Side-chain recognition between a minibinder and a glutathione peroxidase

The target, a glutathione peroxidase sequence from Pleistophoridae: MARKVSDEFYALSAKDMNGNDYKFEKLRDNVVLIINSATKCGFATTTFENLVALAERYHDKNLKILLFPCSQFRNQELEDSEKVRKNIERYSKEFIVFEKVDVKGENAHPVFKFLIKHLKGTITDNVKWNFTKFLIDQNGIPTKRYGPMEPVNVDDPLIEDLLADN

The starting design, an 82-residue minibinder: SEEEEIRKVAKFLFLSSKDILKEEGVTNVSLELFIEILKEYWKEEGKGETFLEFLKRLAKEFDEEIVEKLANFVVRKVRERQ

Predicted starting complex, target first:
């Protein structure tokens, strides 16, 4: 089952801000953090600052931070994709930013359908708000979901364990 | 402390409500006033839990419906005070 889940993850792709396909095969051997984001959300500044701290702490390690802009939760993302990209890049150029996507419902992007399928939420498995975070280990196995109010701390025991070896 | 934990969770709930509060013209709500209104909400929606347990449940179950109900309650209570 783990190999099947791993193969499914690395078979995914998503369009980046330039409209190019980003193949998840490129994520092999990296710990991956996937977040649905929204520029106008009240959580935006705090979460982006938390993600900056992670990127800085693990700069020379195999950590990739993937941001998927989404308007589904009170239309809190900007319409202009260039403004979204610029806002995120002010925080860090190490973040990989994708085209705006749906994260819930029948038209949810395949990445989020995969995450929902393999990482159970509290009460429901749906993405519930902006800034839900999904952690995937170096083998492409979804490992933990963090809710909108849960920071991914730089000293998170799971993150440290995954990045301490290898 | 329990007070610090309450403020931390309440601040997150407050930040989640800001766009609705702004849309309704409710822009001068301090965190302290927001917490007082949360206590009123707890008295109406609590399930025999402490105030901190109530806030943690809202945060754990957090979704669009919860933030909309909470923000609308805050708007109503602020307007009643005016």
């Amino acid at each position: 089952m783990a190999r099947k889940v791993s193969d499914e993850f690395y078979a995914l792709s998503a369009k980046d801000m330039n409209g190019n396909d980003y193949k998840f095969e490129k994520l092999r051997d990296n710990v991956v953090l996937i977040i649905n984001s929204a520029t106008k959300c009240g959580f935006a500044t705090t979460t982006f600052e938390n993600l900056v701290a992670l990127a800085e702490r693990y700069h020379d390690k195999n950590l990739k931070i993937l941001l998927f802009p989404c308007s589904q939760f009170r239309n809190q993302e900007l319409e202009d994709s260039e403004k979204v990209r610029k806002n995120i890049e002010r925080y860090s150029k190490e973040f990989i930013v994708f085209e705006k996507v749906d994260v819930k419902g029948e038209n949810a992007h395949p990445v989020f359908k995969f995450l929902i399928k393999h990482l159970k939420g509290t009460i429901t498995d749906n993405v519930k708000w902006n800034f839900t975070k999904f952690l995937i280990d170096q083998n492409g196995i979804p490992t933990k979901r963090y809710g909108p109010m849960e920071p991914v701390n730089v000293d998170d025991p799971l993150i440290e364990d995954l990045l301490a070896d290898n | 402390s329990e007070e610090e934990e309450i403020r931390k969770v309440a601040k997150f709930l407050f930040l989640s409500s800001k766009d609705i509060l702004k849309e309704e013209g409710v822009t001068n709500v301090s965190l302290e006033l927001f917490i007082e209104i949360l206590k009123e909400y707890w008295k109406e929606e609590g399930k025999g839990e402490t105030f901190l347990e109530f806030l943690k449940r809202l945060a754990k179950e957090f979704d669009e419906e919860i933030v909309e109900k909470l923000a609308n309650f805050v708007v109503r209570k602020v307007r009643e005070r005016q």

The site consists mostly of target loops, with F43 and T46 contributed by helix. It offers nonpolar surface at F43, I123, W129, P148 and M149, and positive charge at R74 and K128. The binder's first helix lies against target F43, M149, R74 and Q76. The end of its third helix, the following loop and the start of its fourth helix meet target M149, T122, I123, K128, W129, K104 and R74.

All structures and binding outcomes here are computed predictions, and none comes from an experiment. Each variant is made from the working design, the best so far, and is compared with it.

Variant 1. L15N in the first helix and D63E in the loop together give a predicted loss. In the working design, L15 rests on target F43 and D63 on target K128, but the variant has no reliable placement on the target. Asparagine is a poorer partner for an aromatic ring, and glutamate lengthens the loop side chain, so either could be responsible. Both are dropped.

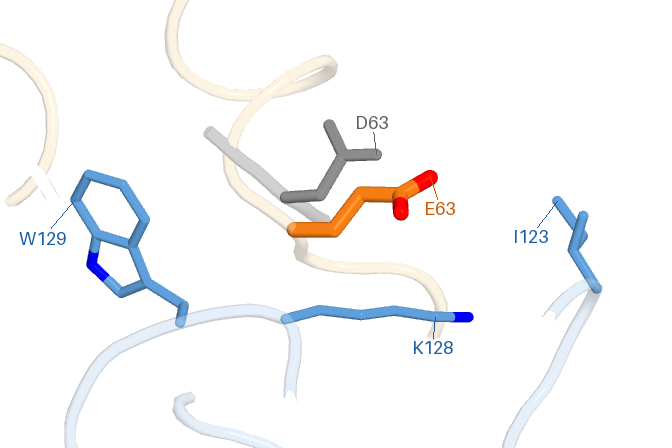
D63E near target I123, K128 and W129, with the old side chain in gray, the new one in orange and target residues in blue. Throughout, dashed lines are the polar contacts of just the one model drawn; the text goes by what most predictions agree on, which may be fewer bonds.

Variant 2. E61R, in the third helix, brings a predicted loss on its own. E61 lies against target I123, and with arginine the binding geometry becomes uncertain. Reversing the charge on a binder that faces a basic site may be unfavorable, although the I123 contact alone does not explain the result. E61 stays.

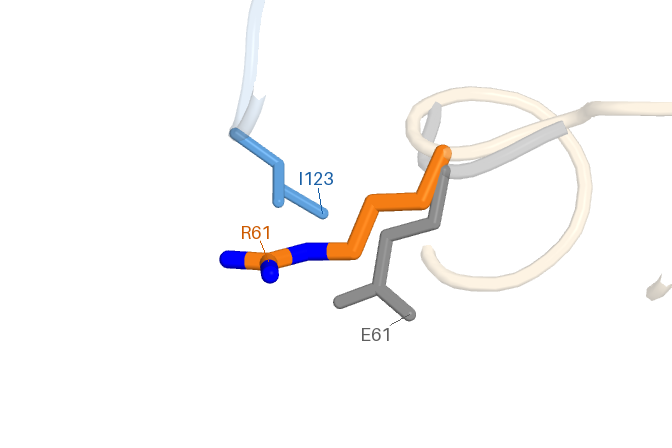
E61R beside target I123, with the variant laid onto the earlier design's pose.

Variant 3. L13D, K60N and E68S, one each in the first, third and fourth helices, lead to a predicted loss. L13 has no steady target contact, K60 leans on target T122, and E68 forms a salt bridge with target R74. Serine cannot supply that charge pair, and aspartate might unsettle the first helix. The variant does not dock convincingly and is discarded, its causes unseparated.

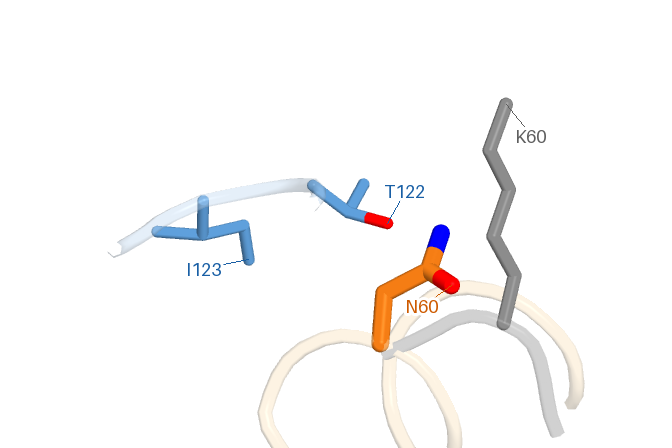
K60N with target T122 and I123.

Variant 4. Combining F12V and E23L in the first helix with K60D in the third produces a predicted loss. The original F12 spans target F43 and M149, E23 pairs with target R74, and K60 touches target T122. Valine offers less surface than phenylalanine, leucine has no charge, and aspartate is shorter than lysine. Any of these could explain why no dependable complex emerges, and none is kept.

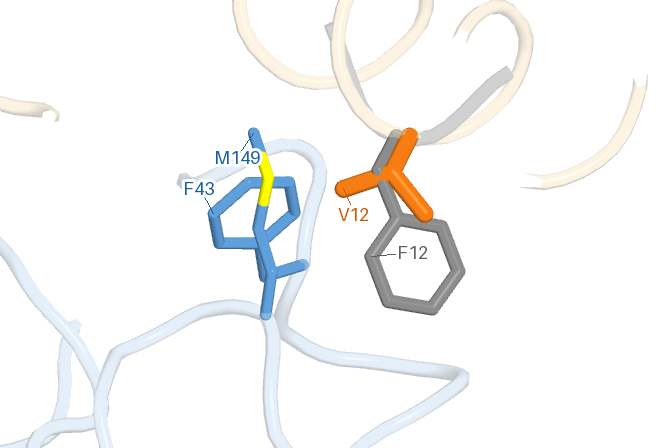
F12V near target F43 and M149, with the variant superimposed on the earlier design's pose.

Variant 5. With E5R in the first helix and E64D and E68D in the fourth, the result is a predicted loss. E5 makes no lasting target contact. E64 lies against target R74 and W129 and pairs with target K104, while E68 pairs with R74. Aspartate preserves charge but shortens reach, which may matter at one or both positions. The variant's placement is unresolved, and the working design stands.

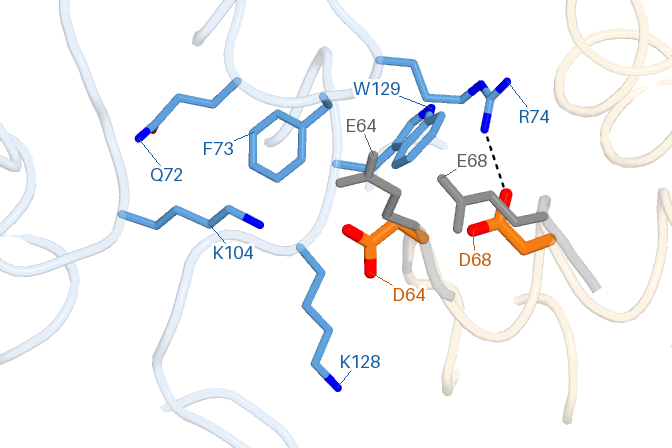
E64D and E68D among target Q72, F73, R74, K104, K128 and W129.

Variant 6. L15M, F62Y and E68K register a predicted loss. They alter the binder's contacts with target F43, W129 and R74, respectively, and leave no trustworthy arrangement to inspect. Lysine would put a positive charge next to arginine where a salt bridge had been. That is a plausible cause, but the flexible methionine or the tyrosine hydroxyl could also contribute. All three are set aside.

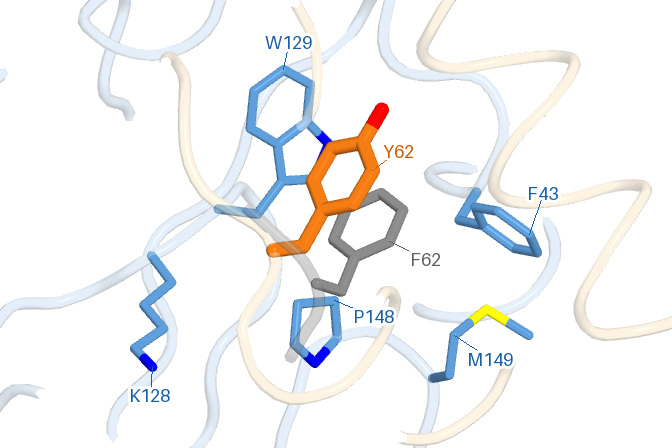
F62Y with target F43, K128, W129, P148 and M149.

Variant 7. The single replacement L15Q gives a predicted loss. Leucine covers target F43 with a branched hydrocarbon, whereas glutamine presents an amide that needs hydrogen-bond partners, and the complex is no longer well defined. Position 15 therefore appears to prefer leucine's nonpolar surface, consistent with the earlier variant carrying asparagine. L15 is retained.

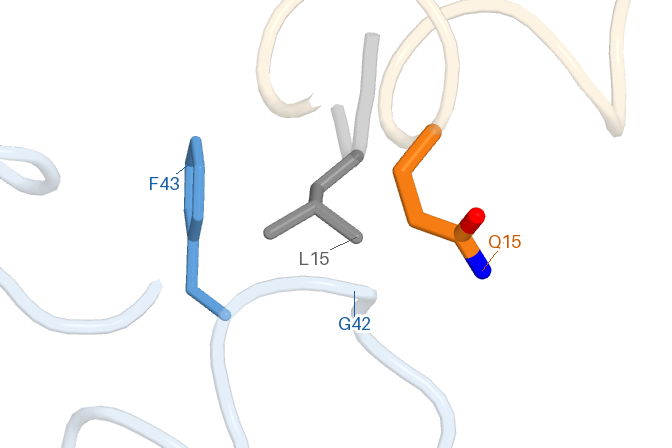
L15Q beside target G42 and F43.

Variant 8. L13K and L15Y, together with A59V in the third helix, yield a predicted loss. L13 has no regular target partner, L15 meets target F43, and A59 meets target M149. Tyrosine and valine add bulk at existing contacts and could crowd them, but without a credible bound structure no single replacement can be blamed. The working design is unchanged.

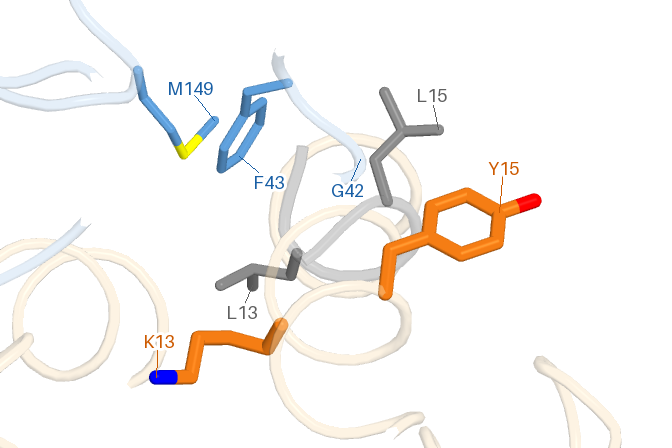
L15Y and L13K with target G42, F43 and M149.

Variant 9. Pairing A59V with F62L results in a predicted loss. A59 sits against target M149, and F62, in the loop, against target W129. One side chain grows and branches while the other gives up its ring, and the variant finds no secure position. Either change might disturb the fit, and the pair is not adopted.

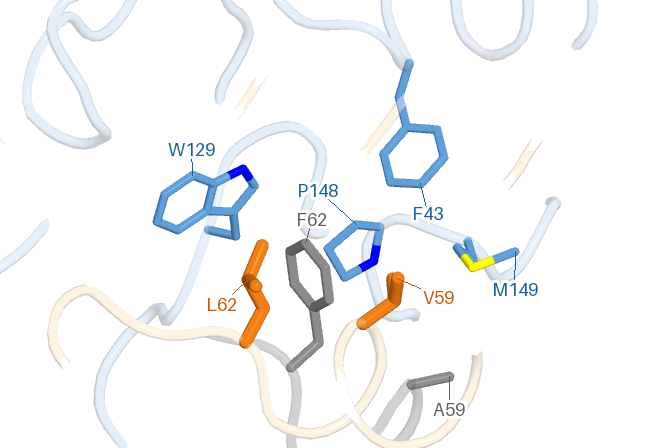
F62L and A59V near target F43, W129, P148 and M149.

Variant 10. F62L alone delivers a predicted gain. Leucine keeps the contact with target W129 and also touches target F43, while the salt bridge between binder E64 and target K104 disappears. The smaller aliphatic side chain may fit better among the target's rings. Comparison with variant 9 also implicates A59V in that loss, suggesting little room beside M149. F62L enters the working design.

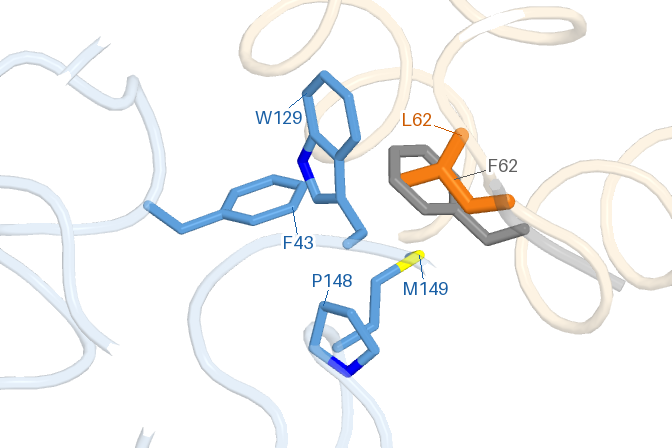
F62L with target F43, W129, P148 and M149.

Variant 11. S16Q and I20L, both in the first helix, cause a large predicted loss. S16 lies against target F43 and I20 against target R74, and neither contact can be confirmed in the poorly defined variant. Glutamine may be too long for position 16, or leucine's different branching may fit badly beside the arginine. Neither is carried forward.

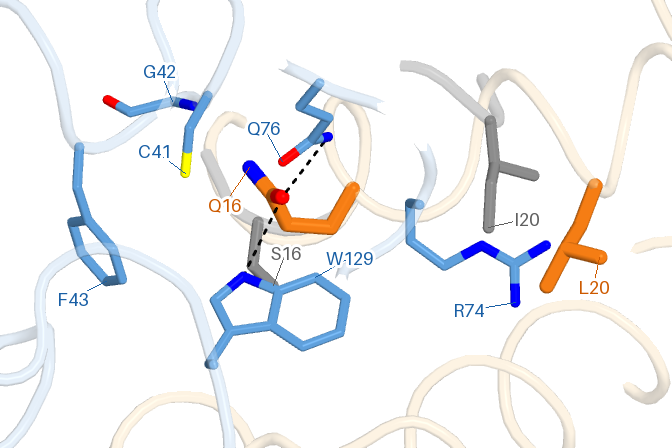
S16Q and I20L near target C41, G42, F43, R74, Q76 and W129.

Variant 12. For E23Y with E64D, the predicted loss is large. Both glutamates engage target R74, E23 through a salt bridge and E64 through packing that extends to target W129. Tyrosine removes a charge and aspartate removes a methylene, so two sides of the arginine's surroundings may suffer at once. No firm binding mode remains, and both glutamates stay.

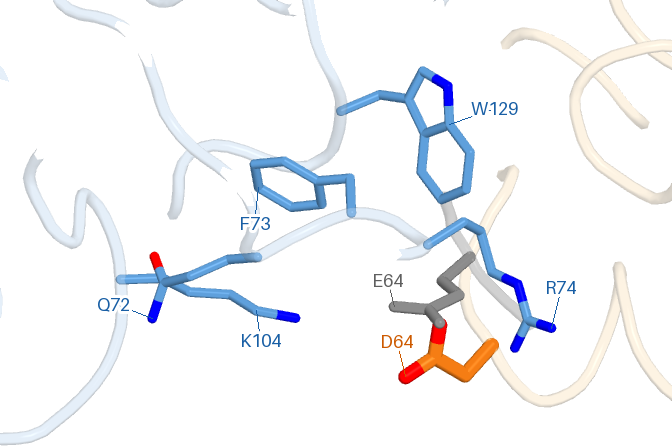
E64D with target Q72, F73, R74, K104 and W129.

Variant 13. V9P and S16N in the first helix bring a predicted gain. Proline maintains the contact that V9 makes with target M149 in the working design. Position 16 changes partners: serine touches target F43, whereas asparagine lies against target W129 and hydrogen-bonds to it. Binder L62 gives up its F43 contact. The new hydrogen bond is a plausible benefit, though proline, which usually disrupts helices, could also matter by reshaping the backbone. Both replacements are kept.

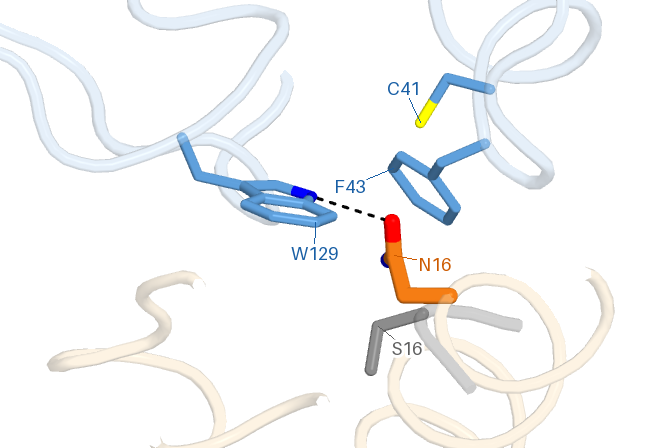
S16N with target C41, F43 and W129.

Variant 14. K11E in the first helix, with E68D and A71G in the fourth, gives a predicted gain. Positions 11 and 71 have no steady target contact before or after. D68 preserves the salt bridge to target R74, so the shorter acid can reach, which makes it a less likely cause of the loss in variant 5. Binder N16 stops packing against target W129 but retains its hydrogen bond. The contacts do not explain the gain, although added negative charge may suit this basic site. All three join the working design.

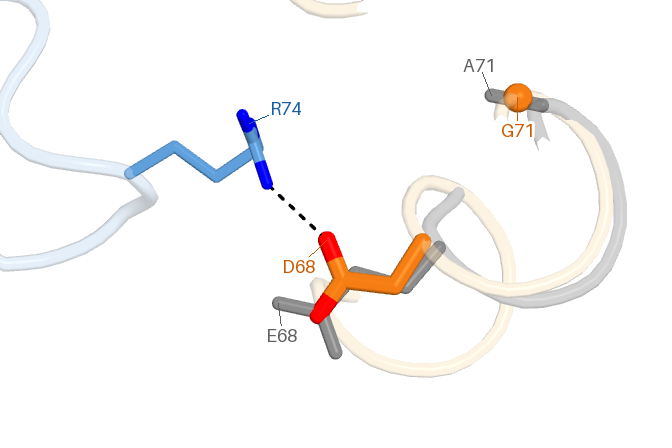
E68D and A71G near target R74.

Variant 15. D63N in the loop leaves predicted binding essentially unchanged. Asparagine rests against target K128 just as aspartate does, while binder P9 loses touch with target M149. The contact with K128 thus seems not to require a negative charge. The working design keeps D63.

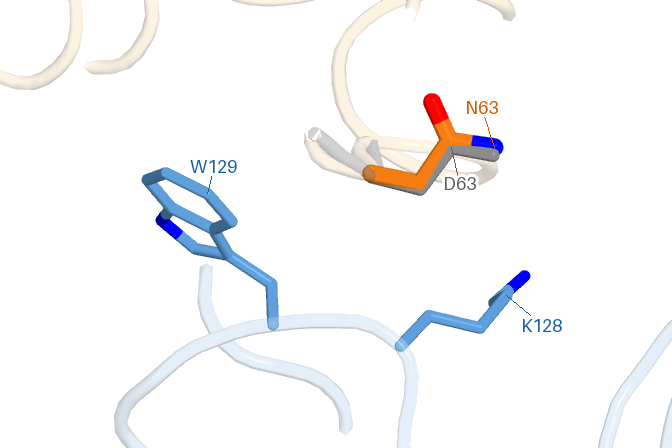
D63N beside target K128 and W129.

The best design overall is variant 14, which carries V9P, K11E, S16N, F62L, E68D and A71G. It shows a large predicted gain over the start, and its interface is modelled with confidence.

Its sequence: SEEEEIRKPAEFLFLNSKDILKEEGVTNVSLELFIEILKEYWKEEGKGETFLEFLKRLAKELDEEIVDKLGNFVVRKVRERQ

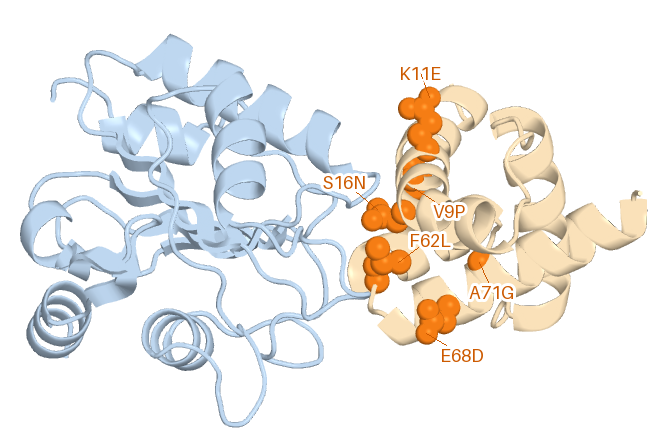
The whole final complex, with the target in pale blue, the binder in pale orange and side chains that differ from the start as orange spheres.

For this target, the predictions favor nonpolar cover over F43, P148 and M149. Binder F12 reaches all three, L15 rests on F43, and P9 and a small A59 meet M149. At target W129 they favor leucine over phenylalanine at binder position 62, alongside E64, V67 and a hydrogen bond from N16.

Around target R74, the favored design places acids at binder positions 19, 23 and 68, with I20 and E64 packed alongside and D19 also hydrogen-bonding to target Q76. Binder K60, E61 and D63 complete the interface against target T122, I123 and K128, and position 63 tolerates a neutral amide.

The predictions argue most directly against glutamine at binder position 15, arginine at 61 and valine at 59. They also caution against shrinking F12 or E64, lengthening residue 16 to glutamine, or removing the acids at 23 and 68, although those changes appear only in combination with others.